# Reading a minibinder interface, one side chain after another

A tryptophan, flanked by two glycines and two prolines, marks a loop of our target, a DUF4265 domain-containing protein from Actinomycetes. A 93-residue minibinder lays two helices across this loop and the neighboring strands.

Target sequence: MEHATKVHVRLAVEGGWPPVAFEEVSVKALGDHLYELASPPAFANRLAVGDVVRVVHHGSPEQVWVDSIIESSGHSTVRVVFFRAAGQDSEDNLRRELVRLGAKIHETTLDGMISVDIPAEVDYEAVRTVLQEGESRNFWEFDEGAISSLHDRDA

Starting binder: SELEEKIKRLEDVLESIFDIYEKLKENFKGSEFEEENKKARKKFLDRIVVIGYKFGLNEGMTREEILKVLKENMKKFGVSDERVVEVVNENFN

Predicted structure:
């Protein structure tokens, strides 16, 4: 609670993505080895902002790793990779639309990639429609990293 | 020409996605995850082929036009012509 802290998430490489085996995510300590996710992951699946996770200490040097998800927040996580050929206007327009719809954008350290937190109260179908339309026009590719039960209309 | 413009856009997409990999690669040199990272690289190159083929379809390019571009451009990333075709067949039919 006194510091933003980070924990490691082991990544499952599925379908050629992601190109890395782990990532760090920002968390808030809740005590008793429990943490709440504070940022939407860039690569990890099944995790969203506000999820409560249990951690373990592992490795050499010792690091803190997500072990299990204890409670889902109802938030969803999507990621967007912008295609440079589509130009800056497509990126700027999506960012504005995501914010207007109530999504929260987290800039990654990778140019052309954002991770997006979708709060539980957001109309995810509206978000998905905007993302799918841009994908069909070759403006970007997007990835549904974690879709909560509140946002999952047709699993 | 119109086709030449589509080809250029496809080439730009392939380069931009590969640049993401290059920026990530330095973070994993010598890590305990090195074997997983080798597998991830092979899978990532396959993913570039899949994204590129989908991009070409959305541009209205034919299968033959897209495969020619992918074969020519994926060579510099170490992907064979045969692997390009194999990946496309596995993911699009």
């Amino acid at each position: 609670m006194e510091h933003a802290t980070k924990v490691h998430v082991r990544l499952a490489v599925e379908g050629g993505w992601p190109p890395v085996a782990f990532e760090e995510v920002s968390v808030k300590a809740l005590g008793d080895h429990l943490y709440e996710l504070a940022s939407p992951p860039a690569f990890a699946n099944r995790l969203a902002v506000g999820d409560v996770v249990r951690v373990v200490h592992h490795g050499s040097p010792e690091q803190v790793w997500v072990d299990s998800i204890i409670e889902s927040s109802g938030h969803s996580t999507v990621r967007v990779v912008f295609f440079r050929a589509a130009g800056q206007d497509s990126e700027d327009n999506l960012r504005r639309e995501l914010v207007r719809l109530g999504a929260k954008i987290h800039e990654t350290t990778l140019d052309g990639m954002i991770s997006v937190d979708i709060p539980a109260e957001v109309d995810y179908e509206a978000v998905r429609t905007v993302l799918q339309e841009g994908e069909s026009r070759n403006f970007w590719e997007f990835d549904e990293g974690a879709i909560s039960s509140l946002h999952d209309r047709d699993a | 020409s119109e086709l030449e413009e589509k080809i250029k856009r496809l080439e730009d997409v392939l380069e931009s996605i590969f640049d993401i990999y290059e920026k990530l690669k330095e973070n994993f040199k010598g890590s305990e995850f090195e074997e997983e990272n080798k597998k991830a690289r092979k899978k990532f190159l396959d993913r570039i082929v899949v994204i590129g083929y989908k991009f070409g379809l959305n541009e209205g390019m034919t299968r033959e036009e897209i495969l020619k571009v992918l074969k020519e451009n994926m060579k510099k990333f170490g992907v064979s012509d045969e692997r390009v075709v194999e990946v496309v067949n596995e993911n699009f039919n």

Every structure and every effect on binding here is computed, and none is measured. Each step compares a variant with the parent, the best design up to that point.

## 1. E34K

Binder Glu34, in helix 2, has no steady contact with the target. What's the binding verdict on reversing its charge with E34K?

Result: Indifferent, with no real change predicted. Lysine finds no partner either, which probably explains why the charge matters little. We keep the parent.

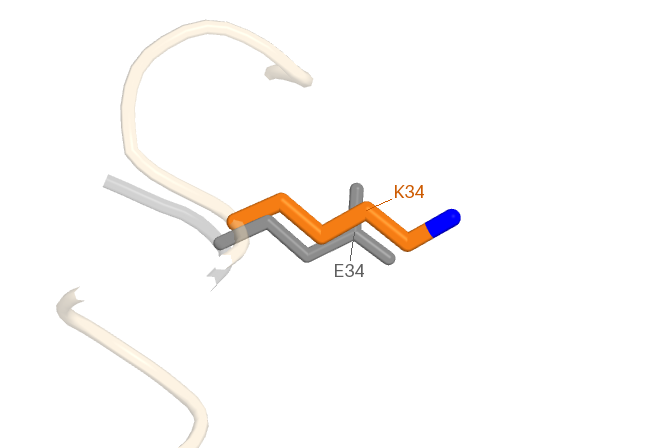
E34K, with the old side chain gray and the new one orange; target residues, blue in close-ups, are too distant to appear here. The close-ups each come from a single predicted structure, whose polar contacts are dashed; the description keeps to bonds found in a majority of the models.

## 2. E59P

Binder Glu59, in helix 2, hydrogen-bonds to Asn138 in a target loop. Is E59P tolerated without loss of predicted affinity?

Result: No, predicted affinity is lost, and the parent stays. The variant cannot be placed reliably on the target. Proline lacks glutamate's polar group and restricts the backbone, and either could contribute.

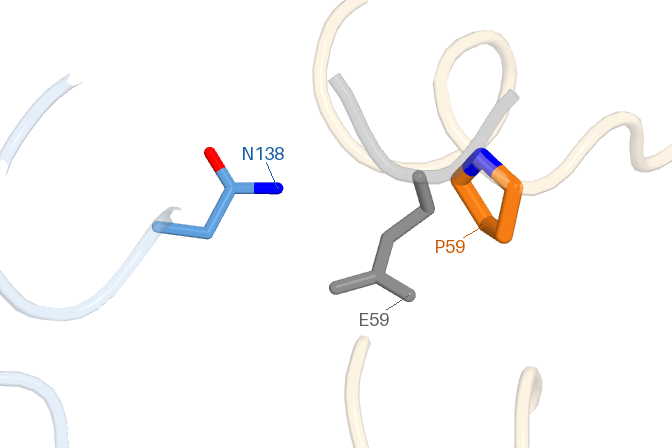
E59P beside target Asn138.

## 3. R47H

Binder Arg47, in helix 2, rests against target Gly16 and forms a salt bridge with target Glu141. How should R47H rank against the parent?

Result: Level in predicted binding, so it is not adopted. Histidine gives up the salt bridge but touches both Gly16 and Trp17 of the target, perhaps an even trade.

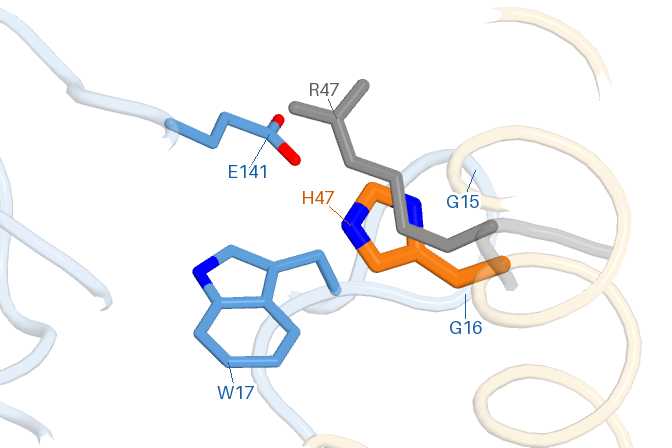
R47H with target Gly15, Gly16, Trp17 and Glu141.

## 4. L24V

Binder Leu24, in helix 1, meets a hydrophobic target patch of Pro19, Val20, Phe43 and Leu110. What's the verdict on L24V?

Result: Indifferent, as modelled binding hardly moves, and the parent stands. The shorter valine no longer reaches target Phe43 but holds the rest of the patch, which seems to suffice.

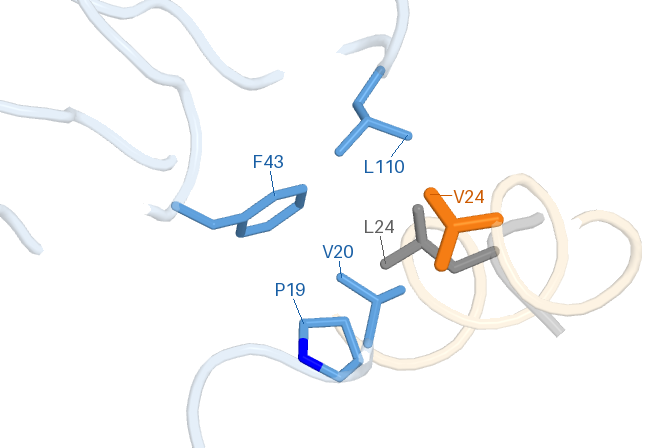
L24V among target Pro19, Val20, Phe43 and Leu110.

## 5. D19Y

Binder Asp19, in helix 1, pairs its charge with target Arg84. Can the design take D19Y without losing predicted affinity?

Result: Yes, computed affinity is about the same, and we retain the parent. Tyrosine leans on target Asp111 instead. New hydrogen bonds, from binder Ser16 to the target's Arg84 backbone and from binder Glu32 to target Gln63, may offset the salt bridge and other lost contacts.

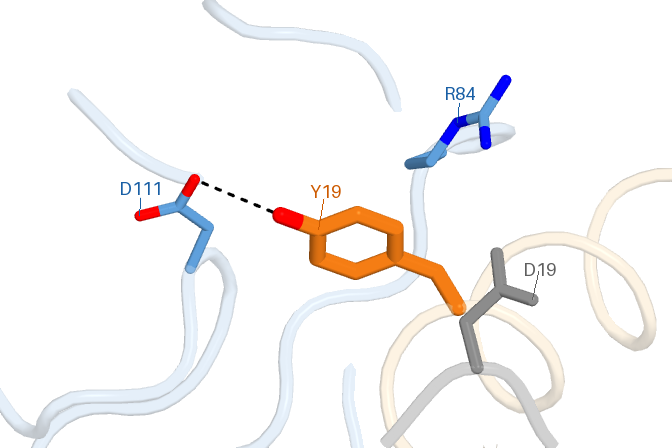
D19Y with target Arg84 and Asp111.

## 6. A40S + E59K

In binder helix 2, Ala40 nestles against target Val13 and Pro19, while Glu59 hydrogen-bonds to target Asn138. Where should A40S + E59K rank?

Result: Below the parent in predicted binding, so both are dropped. No dependable arrangement of the complex emerges. A hydroxyl in a nonpolar spot could be costly, as could the charge reversal, but we cannot separate them.

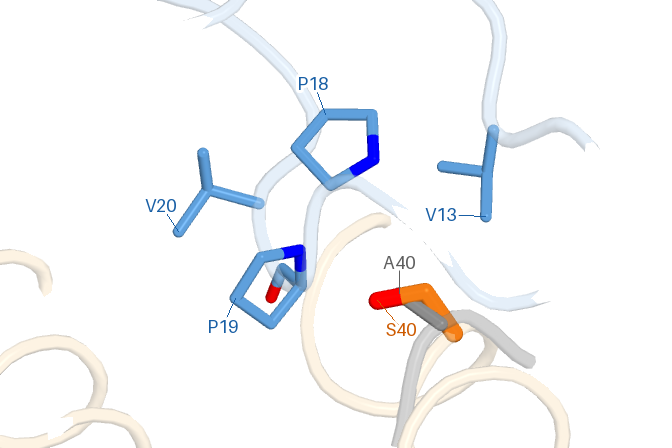
A40S, laid onto the parent's pose, with target Val13, Pro18, Pro19 and Val20.

## 7. N58D + E59D

Binder Asn58 and Glu59, neighbors in helix 2, both hydrogen-bond to target Asn138. What's the verdict on making both aspartate?

Result: Unfavorable, with weaker binding predicted, and neither is kept. The binder's placement is uncertain, so new contacts cannot be read. Aspartate's side chain cannot donate a hydrogen bond as asparagine's can, and it suits helices less than glutamate does; either might matter.

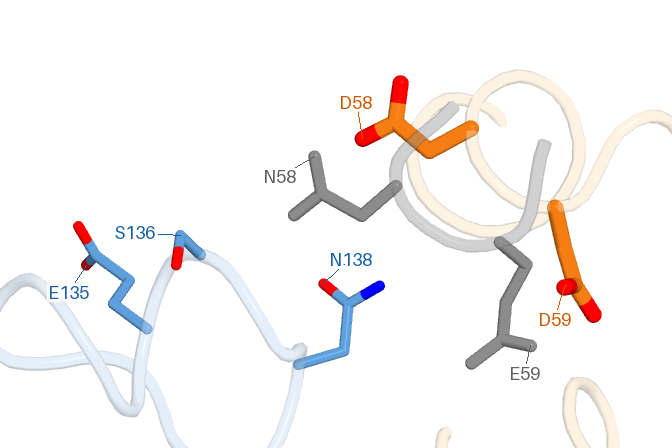
N58D + E59D near target Glu135, Ser136 and Asn138.

## 8. I51K + N58L

Along binder helix 2, Ile51 grazes target Phe83, and Asn58 lies against target Asn138 and hydrogen-bonds to it. Is I51K + N58L tolerated?

Result: No, modelled affinity falls, and the parent remains. The complex is again too uncertain to interpret. Lysine may bring charge too near an aromatic ring, and leucine's side chain cannot hydrogen-bond, but neither replacement is tested alone.

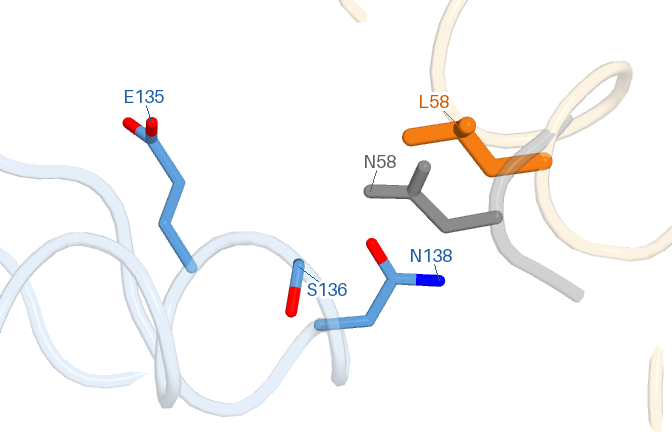
N58L near target Glu135, Ser136 and Asn138.

## 9. V13A

Binder Val13, in helix 1, touches Phe83 on a target strand. How should V13A rank against the parent?

Result: Far above it in predicted binding, and this variant becomes the parent. Alanine still touches target Phe83, and now binder Ser16 and Ile17 do too, with Ser16 also hydrogen-bonding to the target's Arg84 backbone. Binder Glu59 loses its hydrogen bond. The smaller side chain probably lets helix 1 settle closer, and alanine also favors helices more than valine does.

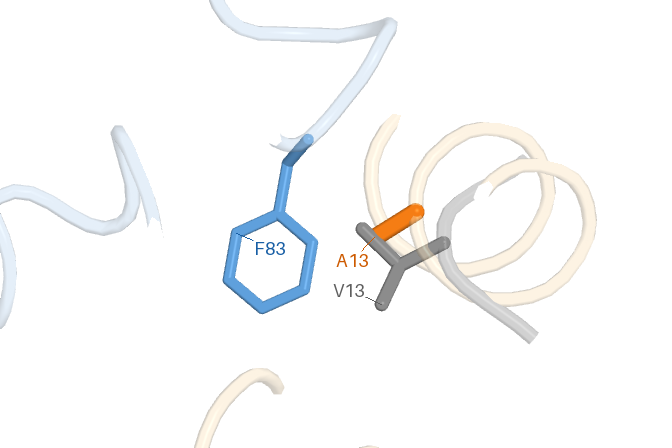
V13A against target Phe83.

## 10. E15F

Binder Glu15, in helix 1, only brushes target Arg84. What's the binding verdict on E15F?

Result: Unfavorable, with weaker binding expected, so glutamate stays. Phenylalanine finds no lasting partner on the target, and the small contact shifts elsewhere do not explain the decline.

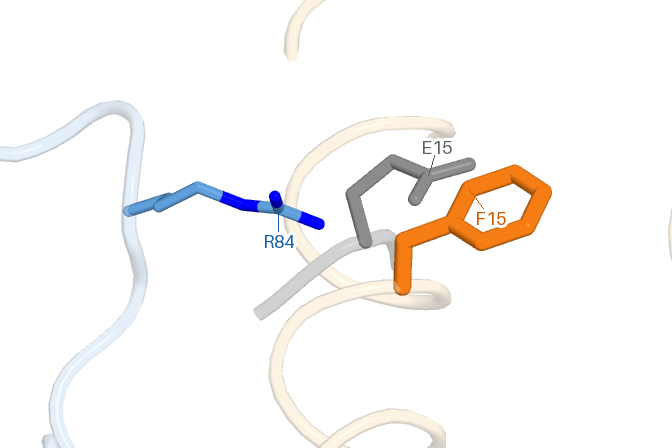
E15F near target Arg84.

## 11. F33E + F55I

In helix 2, binder Phe33 sits against target Phe22 and Trp65. Binder Phe55 contacts target Phe83 and Asn138, with a backbone hydrogen bond to the latter. Does predicted affinity survive F33E + F55I intact?

Result: No, it drops in the prediction, and we discard the pair. Glu33 trades aromatic packing for a salt bridge with target Arg10, while Ile55 keeps its predecessor's partners. Binder Asn37 also loses its bond to the target's Ala21 backbone. The broken aromatic cluster is a plausible cause, though not an isolated one.

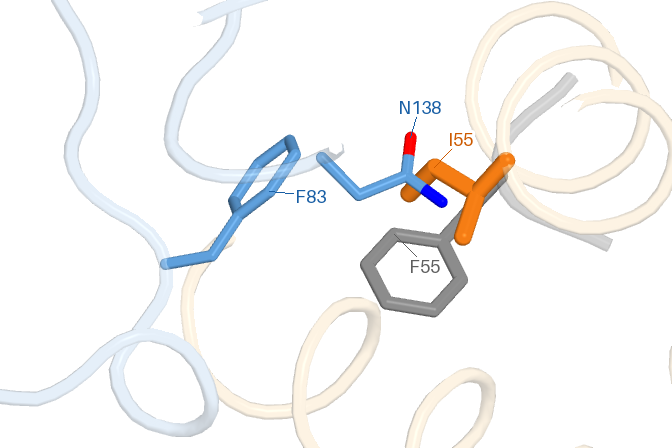
F55I with target Phe83 and Asn138.

## 12. E59H

In the present parent, binder Glu59 scarcely reaches target Asn138. Where does E59H belong in the ranking?

Result: Far below the parent in computed binding, and it is set aside. Histidine does hydrogen-bond to target Asn138, so the contacts leave this large loss unexplained. An added hydrogen bond need not mean a better design.

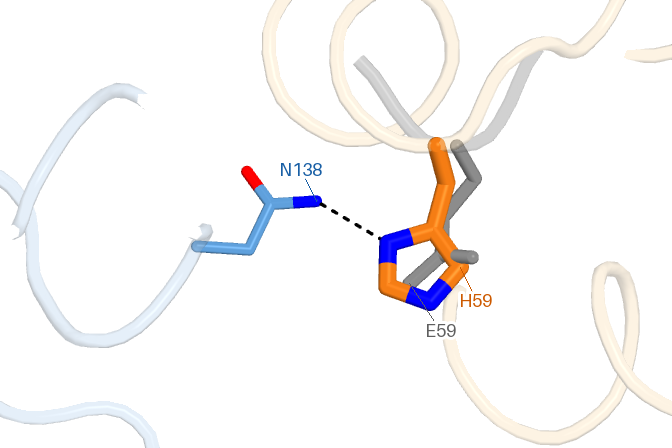
E59H beside target Asn138.

## 13. I17F

Binder Ile17, in helix 1, rests on target Phe83. What's the verdict on I17F?

Result: Favorable, with stronger binding predicted, and we carry it forward. The ring spans target Val81, Phe83 and Glu141. Wider coverage of these strands apparently outweighs the losses, which include the salt bridge from binder Arg47 to target Glu141.

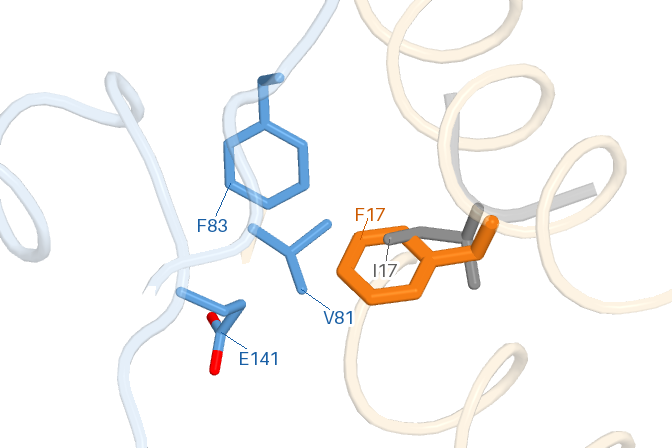
I17F with target Val81, Phe83 and Glu141.

## 14. F44Q

Binder Phe44, in helix 2, lies against the target loop's Trp17 and Pro19. Is F44Q tolerated?

Result: No, predicted affinity falls steeply, so phenylalanine stays. Glutamine touches the same residues, but a flexible polar amide is probably a poor substitute for a broad nonpolar face against those rings.

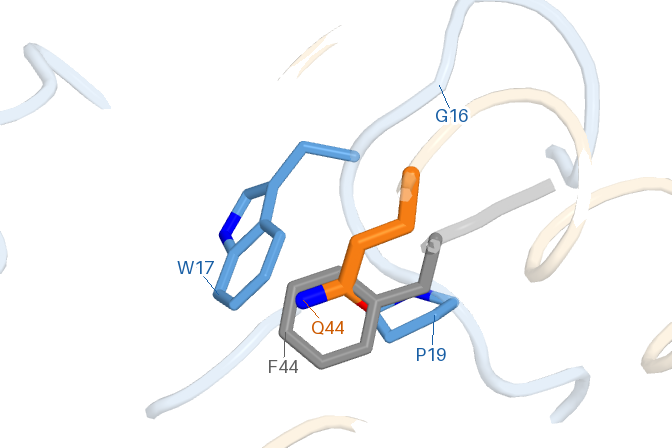
F44Q with target Gly16, Trp17 and Pro19.

## 15. D12L + K43L

Binder Asp12, in helix 1, contacts target Ala85, while binder Lys43, in helix 2, skims target Val13 and Gly16. How should D12L + K43L rank?

Result: Above the parent in modelled binding, and both are carried forward. Leu12 lies along target Arg84 and Ala85, binder Glu15 gains a salt bridge to that arginine, and Leu43 remains marginal. Leucine may suit the nonpolar stretch of arginine's side chain, but the credit belongs to the pair.

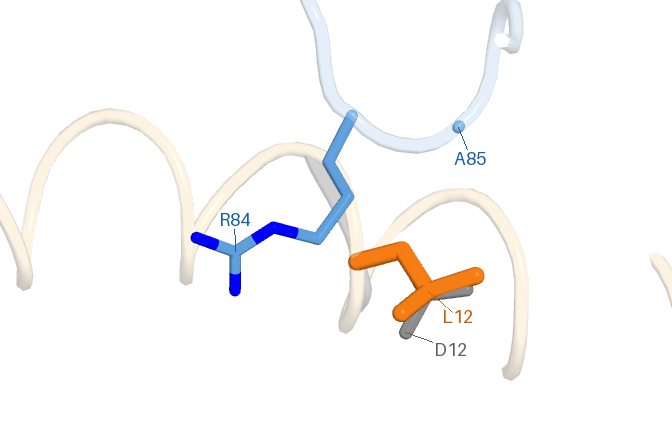
D12L with target Arg84 and Ala85.

## 16. I7L + F55Y

Binder Ile7, in helix 1, has no regular target partner, whereas binder Phe55 meets target Phe83 and Asn138. What's the verdict on I7L + F55Y?

Result: Indifferent, with predicted binding much as before, and the parent holds. Leu7 stays out of the interface and Tyr55 preserves the packing and backbone hydrogen bond, as we might expect of conservative replacements.

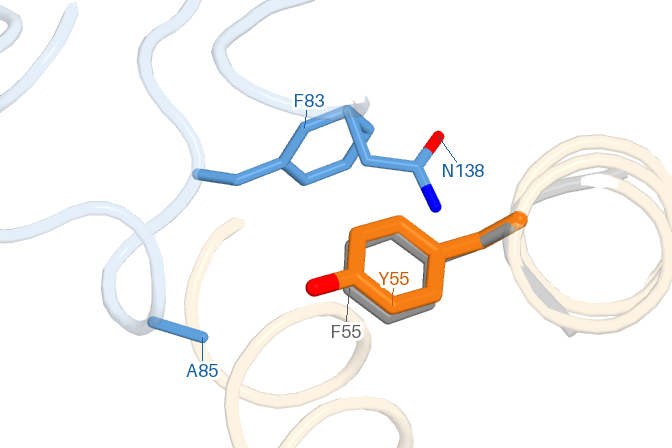
F55Y with target Phe83, Ala85 and Asn138.

## 17. E15Y

Binder Glu15 now forms a salt bridge with target Arg84. Is E15Y tolerated without loss of predicted affinity?

Result: Yes, computed affinity is essentially unchanged, and the parent is kept. Tyrosine makes no steady target contact, so the bridge appears dispensable. Phenylalanine fared worse here in an earlier parent, a difference the contacts do not explain.

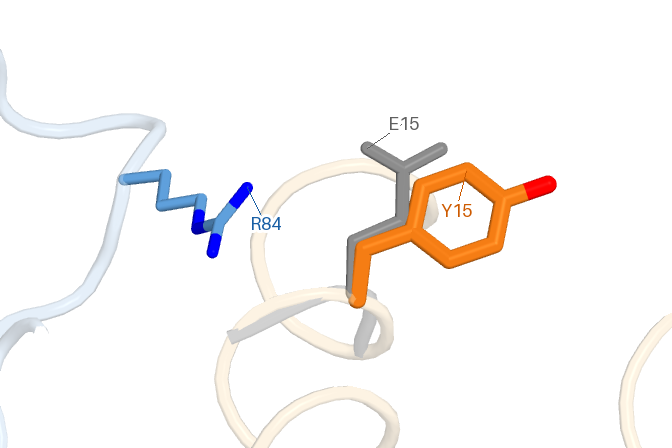
E15Y near target Arg84.

## What does this target want?

The best design comes from step 15 and carries D12L + V13A + I17F + K43L. It ranks far above the start in predicted binding, with a confidently modelled interface.

Final binder: SELEEKIKRLELALESFFDIYEKLKENFKGSEFEEENKKARKLFLDRIVVIGYKFGLNEGMTREEILKVLKENMKKFGVSDERVVEVVNENFN

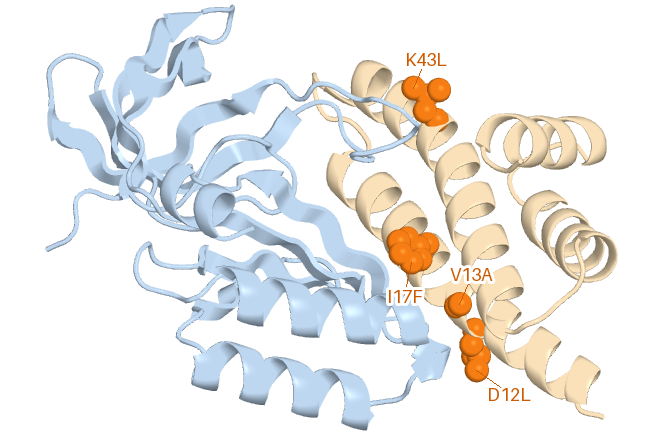
The final complex, with the target pale blue, the binder pale orange and side chains that differ from the start as orange spheres.

On binder helix 1, the predictions favor a small residue at 13 and an aromatic ring at 17, together covering target Phe83 and Val81. They also favor leucine at 12, tested only alongside leucine at 43 in helix 2. Either leucine or valine serves at 24.

On helix 2, they favor phenylalanine at 44 against target Trp17 and Pro19, and glutamate at 59 near target Asn138. Paired replacements suggest, less firmly, keeping binder Phe33, Ala40, Ile51 and Asn58, with either phenylalanine or tyrosine at 55.

The predictions argue most strongly against glutamine at binder position 44 and histidine at 59, and also against proline at 59 and phenylalanine at 15. Individual salt bridges from binder positions 15, 19 and 47 can go at little predicted cost, so close nonpolar fit appears to deserve attention first.